Engineer: A lone tryptophan sits beside a patch of aliphatic side chains on our target, an RVP_2 domain-containing protein from Ensete ventricosum.

The target sequence is MKVGGLLKHQPITVLIDTGSTNNFMNSKVATRMALHIKVCIKFDVKVVDSQILKCDQRCTQVKLLLQDQEIIVDFFLLPLDDYETLLGIEWLTTLGNVS

The starting minibinder is ESLFEKFFKKVGKRGSFSSDDFIMALIFLFHSMKKEPSRNRKKSLIREFFRLLEEMRPKNPKEFRTDVEKFAKALPDFADVIFREFRDFLKKLQ

The predicted pose of the binder on its target:
């Protein structure tokens, strides 16, 4: 499911994927929006076609306006060209430590 | 007032409730539960969610099953409450 949202008052496309365990943002979008980028411990993210990408950056407490409701979301940054942002259901109990 | 309560009020004024609306409502329920530190208060949010969903009188409530199952898998400590409330919700609409 694809919906429009606002981030820092700018339109963005949000892909809703209830099967995803994490929220992701294209690294180029984070830069374009001038978000504060934090370094995190590297971990592997499996993407389409068995390609493994390394994620070592995140944006925390990002305010996203969806359906006129403001939510606060943490995003992991990936160099994904297919989507600007992806919202999954965050599974803190199933993710384990990301260290 | 929770994010999903505000959303349900907005959608209720439209007079229709789609499968996409349900997915969005689940996202708002999840984010409401994240803010709530108490396990019992999280359970109350789940019960209130399904009570409000019942009031929406969705046309095809069985279509929500796959998304409810994914949601419950993401929250194993609350899966029994989620499935019980969904089962009761389906019963009341049929």
């Amino acid at each position: 499911m694809k919906v429009g949202g606002l981030l820092k008052h700018q339109p963005i496309t949000v892909l809703i994927d209830t099967g995803s365990t994490n929220n992701f943002m294209n690294s180029k979008v984070a830069t374009r929006m001038a978000l504060h980028i934090k370094v995190c411990i590297k971990f592997d993210v499996k993407v389409v076609d068995s390609q493994i990408l390394k994620c070592d950056q995140r944006c925390t407490q990002v305010k996203l306006l969806l359906q006129d409701q403001e939510i606060i979301v943490d995003f992991f940054l990936l160099p994904l060209d297919d989507y600007e942002t992806l919202l999954g259901i965050e599974w803190l109990t199933t993710l384990g430590n990301v260290s | 007032e929770s994010l999903f309560e505000k959303f349900f009020k907005k959608v209720g004024k439209r007079g229709s409730f789609s499968s996409d609306d349900f997915i969005m409502a689940l996202i708002f329920l999840f984010h409401s539960m994240k803010k709530e530190p108490s396990r019992n208060r999280k359970k109350s949010l789940i019960r209130e969610f399904f009570r409000l969903l019942e009031e929406m009188r969705p046309k095809n409530p069985k279509e929500f099953r796959t998304d409810v199952e994914k949601f419950a898998k993401a929250l194993p400590d609350f899966a029994d409450v989620i499935f019980r409330e969904f089962r009761d919700f389906l019963k009341k609409l049929q």

How do they meet?

Analyst: All structures and binding effects here are computed predictions rather than measurements. Binder helix 2 lays D20, I23, M24, I27, F28 and H31 across a largely hydrophobic surface that includes target M1, V3, I16, L66 and I71. Helix 1 meets target Q67, D68 and Q69. Each swap is made on, and compared with, the best design so far, called the reference.

Engineer: What does the first round, K70N in helix 4, do?

Analyst: It is expected to give a weaker binder. The lysine only grazes target T18 and G19, and the variant cannot be placed reliably, so the contacts don't explain the loss.

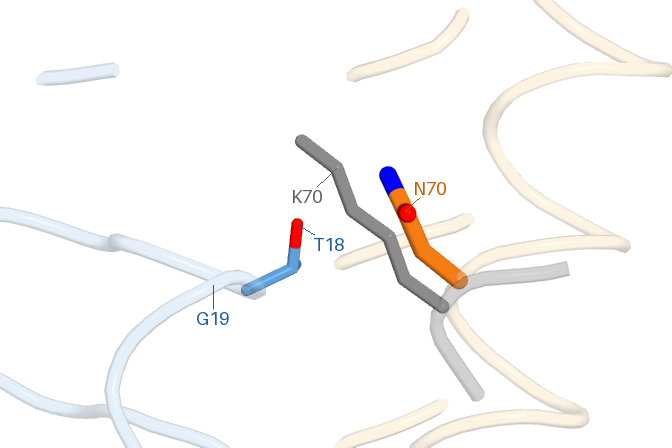
K70N laid onto the reference pose near target T18 and G19, with the old side chain gray, the new one orange and target residues blue. Dashes in these pictures mark polar contacts in a single prediction; only those that persist from model to model count as bonds in the text.

Engineer: And K10T, in helix 1?

Analyst: Predicted binding is about the same. The salt bridge to target D68 goes and threonine finds no lasting contact, which suggests that this charge pair contributes little. The reference keeps K10.

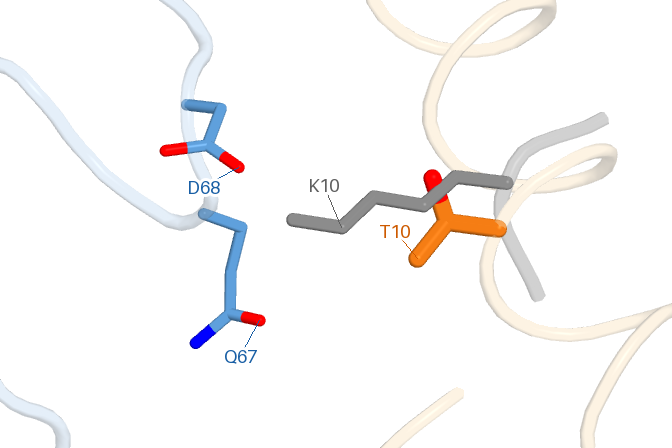
K10T beside target Q67 and D68.

Engineer: How about F30L, in helix 2?

Analyst: It is expected to be a comparable binder. Phenylalanine has no consistent partner, whereas leucine rests against target I89 and L92. Contacts also appear elsewhere, including binder I27 with target I89, but they bring no clear benefit and the swap is left out.

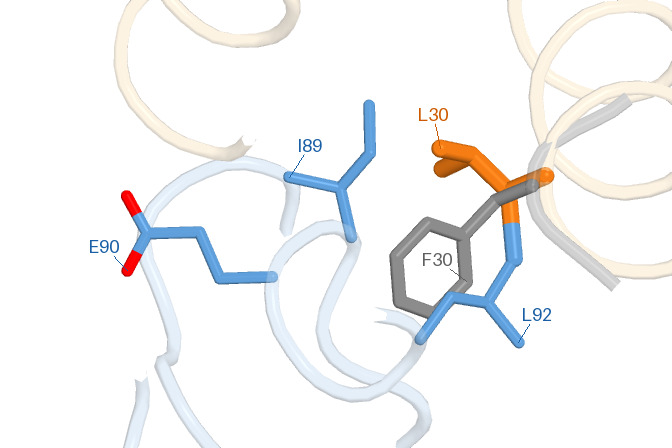
F30L with target I89, E90 and L92.

Engineer: What comes of K34N, a turn further along?

Analyst: A weaker binder is expected. Lysine merely brushes target I72, and the variant's placement is uncertain, leaving the cause open.

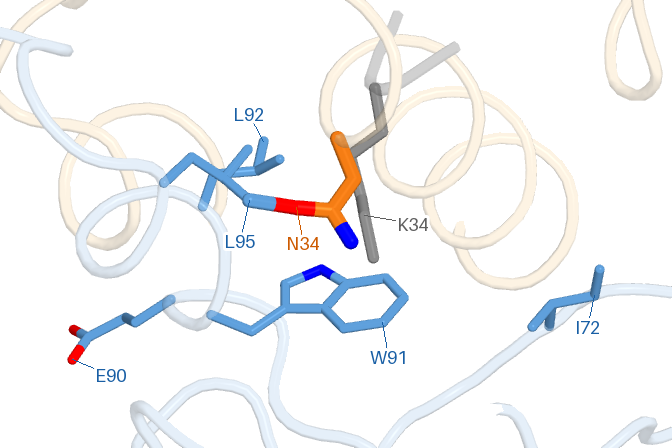
K34N near target I72, E90, W91 and L92.

Engineer: What about P76A, in a binder loop?

Analyst: That too is expected to be a weaker binder. Proline has no steady hold on the target, and the alanine variant has no dependable pose. Proline restricts the backbone, so it may help by shaping the loop.

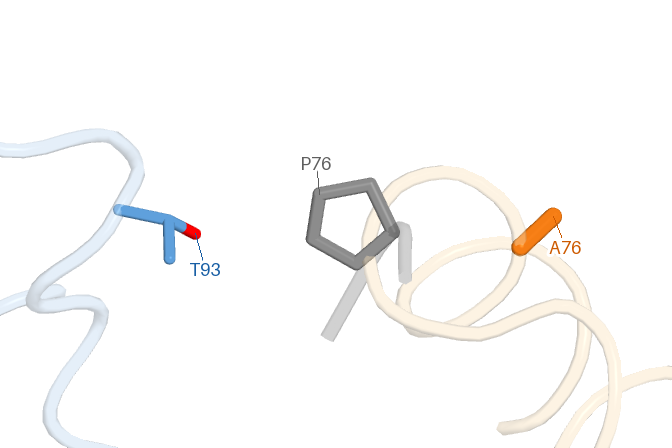
P76A laid onto the reference pose near target T93.

Engineer: Back in helix 2, how does I27V fare?

Analyst: Expected binding is essentially unchanged. Both side chains lean on target I16, so a branched hydrophobic residue one carbon smaller seems to suffice. I27 stays.

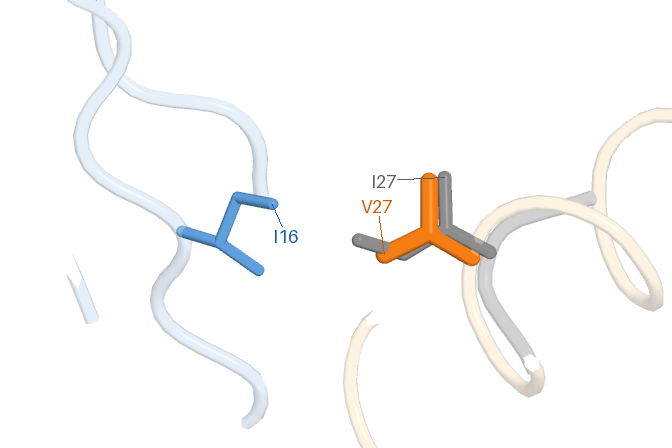
I27V beside target I16.

Engineer: And H31R, on the same helix?

Analyst: The prediction is a weaker binder. Histidine lies against I71 in a target strand, while the arginine variant cannot be positioned with confidence. A long, charged side chain may fit that nonpolar contact less well than a compact ring.

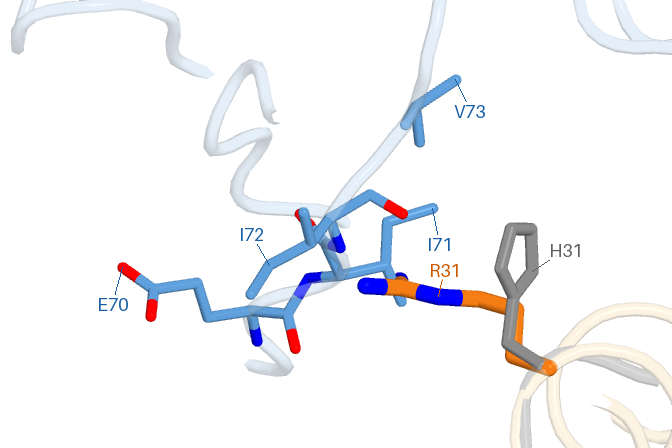
H31R laid onto the reference pose by target E70, I71, I72 and V73.

Engineer: What does F28M do in helix 2?

Analyst: It is expected to make a weaker binder. Phenylalanine nestles among target L66, Q67, Q69 and I71, and with methionine the docking becomes uncertain. Methionine is hydrophobic but flexible, and probably cannot replace the ring's broad face.

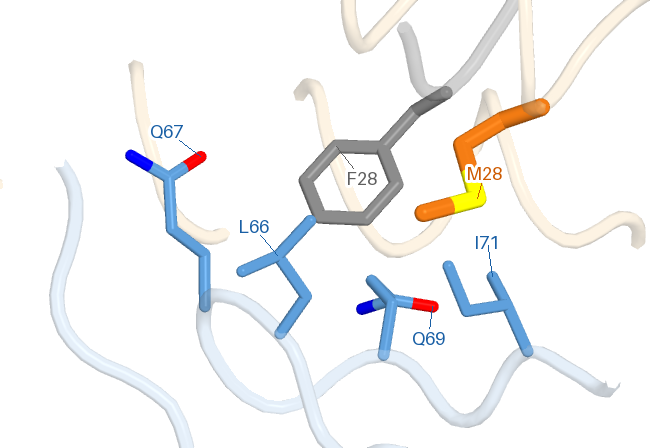
F28M among target L66, Q67, Q69 and I71.

Engineer: How does K34Y compare with the reference?

Analyst: It is expected to be a weaker binder. Lysine's glancing touch on target I72 gives way to an unreliable pose. With both asparagine and tyrosine falling short, the positive charge may matter, though these contacts don't show why.

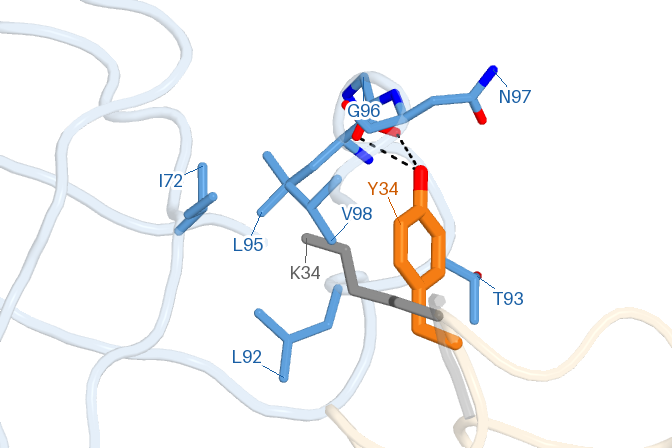
K34Y near target I72, L92, T93 and N97.

Engineer: And F28L?

Analyst: Again, a weaker binder is predicted. The ring that meets target L66, Q67, Q69 and I71 is gone, and no trustworthy arrangement emerges. As with methionine, hydrophobicity alone appears insufficient.

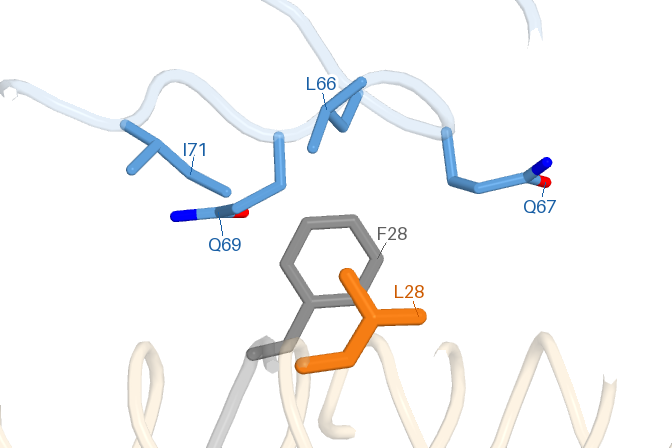
F28L with target L66, Q67, Q69 and I71.

Engineer: What about F28D?

Analyst: This variant is also expected to be a weaker binder, and its position is unresolved. Aspartate removes the ring and would put a charge near target L66 and I71, where shedding water is costly. All three replacements point to a need for phenylalanine's size and shape.

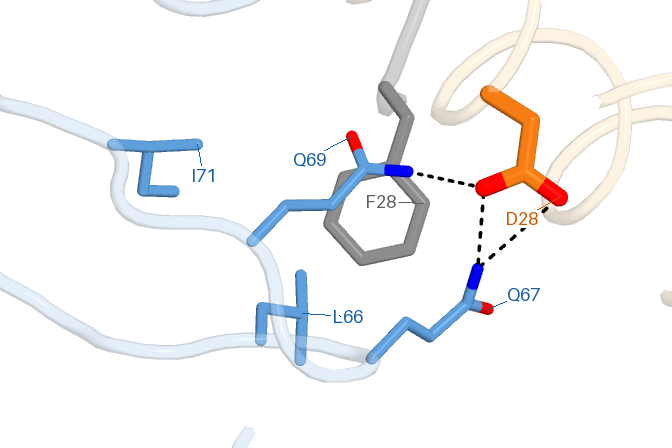
F28D beside target L66, Q67, Q69 and I71.

Engineer: In helix 4, what follows from D67H?

Analyst: It is expected to be a stronger binder, and it becomes the reference. Aspartate scarcely reaches target T18 and histidine makes no persistent contact, so direct contacts don't account for the gain. Removing a negative charge near the interface is one possible reason.

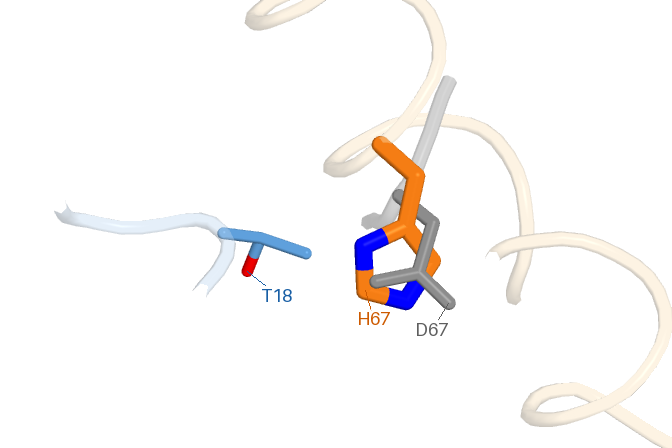
D67H near target T18.

Engineer: With H67 carried forward, how does H31Q do?

Analyst: A weaker binder is expected. Glutamine still touches target I71, but target L66 trades its contact with binder F28 for one with M24, and binder K10 gains a hydrogen bond to target Q67. Taken with the arginine result, this suggests that the histidine ring better supports the local packing.

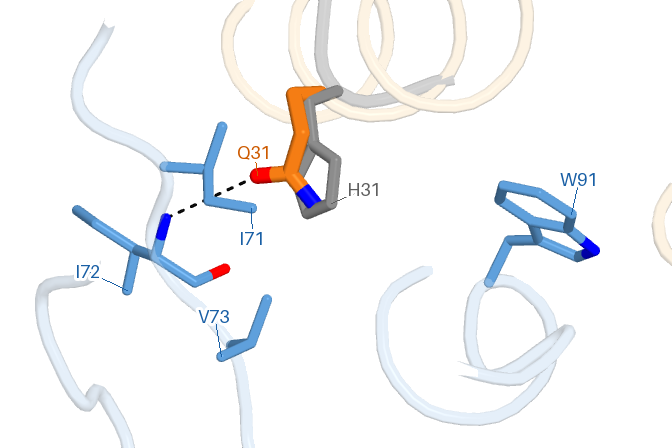
H31Q with target I71, I72, V73 and W91.

Engineer: What happens with F7R, in helix 1?

Analyst: It is expected to be a far weaker binder. Phenylalanine rests on target Q67, and the arginine variant has no convincing placement. The ring may also help hold the binder's helices together, a job poorly suited to a charged group.

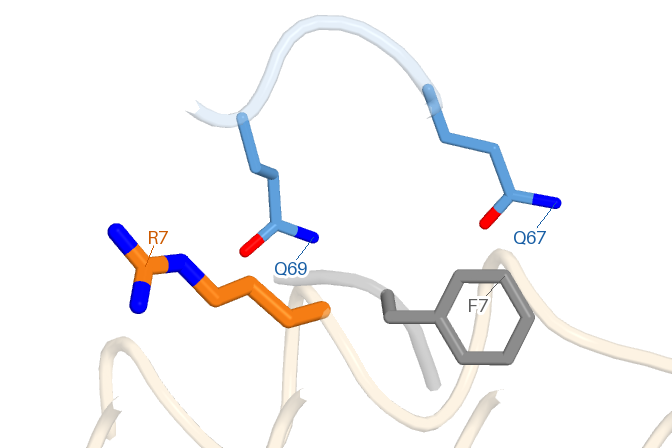
F7R beside target Q67 and Q69.

Engineer: And F71Y, in helix 4?

Analyst: Predicted binding stays roughly level. The binder shifts, the ring moves from target I89 to L92, and binder L75 also reaches that leucine. One hydrophobic contact seems to substitute for another, and the reference keeps F71.

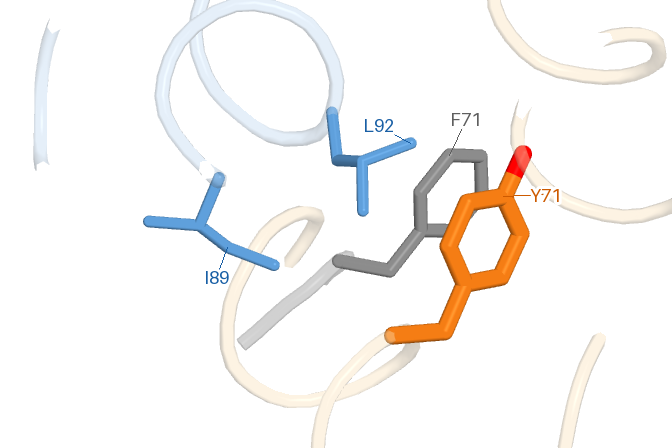
F71Y with target I89 and L92.

Engineer: What does the round with F30Q show?

Analyst: This is expected to be a far stronger binder, and it becomes the reference. In the H67 design, phenylalanine lies against target W91 and L92. Glutamine instead meets target I89, E90 and L92 and hydrogen bonds to the E90 backbone. Neither phenylalanine nor the earlier leucine can offer that side-chain bond, which plausibly explains the difference. Binder H67 also gains a hydrogen bond to target T18, while binder I23 and M24 add packing with target I16 and M1, respectively.

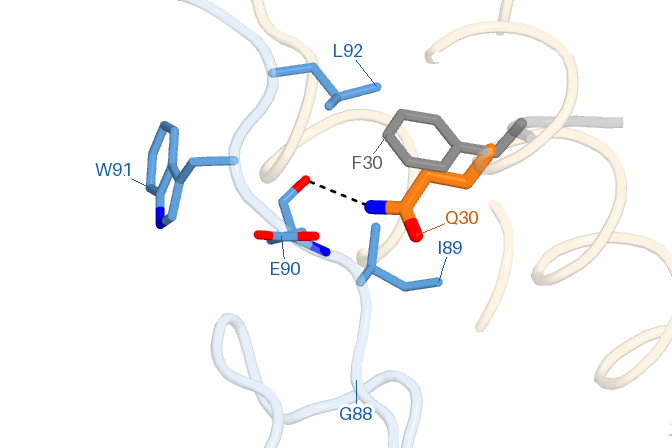
F30Q among target G88, I89, E90, W91 and L92.

Engineer: With Q30 and H67 in place, what does K70N do?

Analyst: Here it is expected to give a stronger binder, and it is kept. In this reference, lysine sits against target T18 and G19. Asparagine preserves those contacts and adds a hydrogen bond to T18, against which binder H67 now packs too. The same swap is predicted to weaken the starting design, so its short amide may help only once the other swaps have settled helix 4 beside this target loop. Which of them enables it is not isolated.

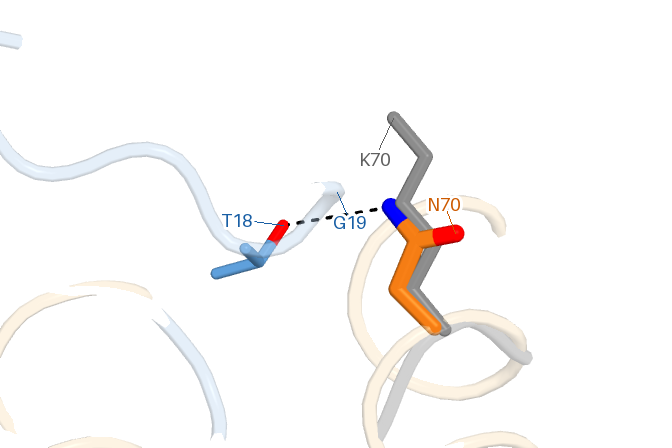
K70N beside target T18 and G19.

Engineer: Which design is best overall?

Analyst: The one carrying F30Q, D67H and K70N. It is expected to be a far stronger binder than the start, and its interface is predicted with confidence.

Its sequence is ESLFEKFFKKVGKRGSFSSDDFIMALIFLQHSMKKEPSRNRKKSLIREFFRLLEEMRPKNPKEFRTHVENFAKALPDFADVIFREFRDFLKKLQ

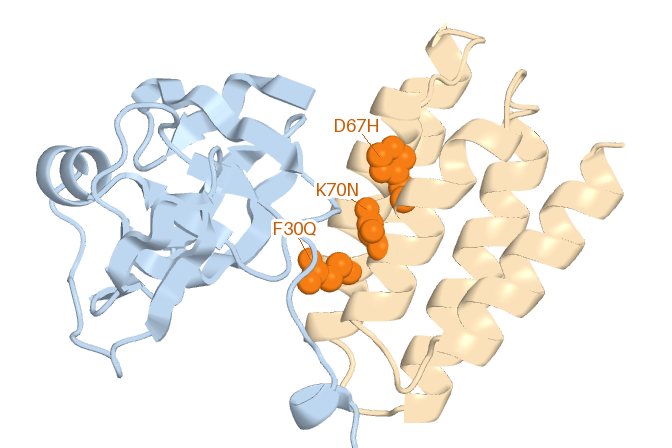
The final complex, with the target pale blue, the binder pale orange and the side chains changed by F30Q, D67H and K70N as orange spheres.

Engineer: So what does this target want from a binder?

Analyst: The predictions favor a hydrophobic center with neutral hydrogen-bonding groups beside it. Binder I23, M24 and I27 cover the surface around target I16, with valine tolerated at 27. Rings are preferred at binder F7, F28 and H31, along the target stretch from L66 to I71.

At the target's loops, they favor binder Q30 for the E90 backbone and, alongside it, H67 and N70 for T18. Binder K34 and P76 also look worth keeping: in the final model, the lysine forms a salt bridge with target E90 and the proline rests on the target's tryptophan, W91.

The predictions argue against replacing the rings at binder positions 7, 28 and 31 with charged side chains, or trading F28 for methionine or leucine. They also caution against treating a residue with little contact as free to change, or assuming that a swap behaves alike in every background.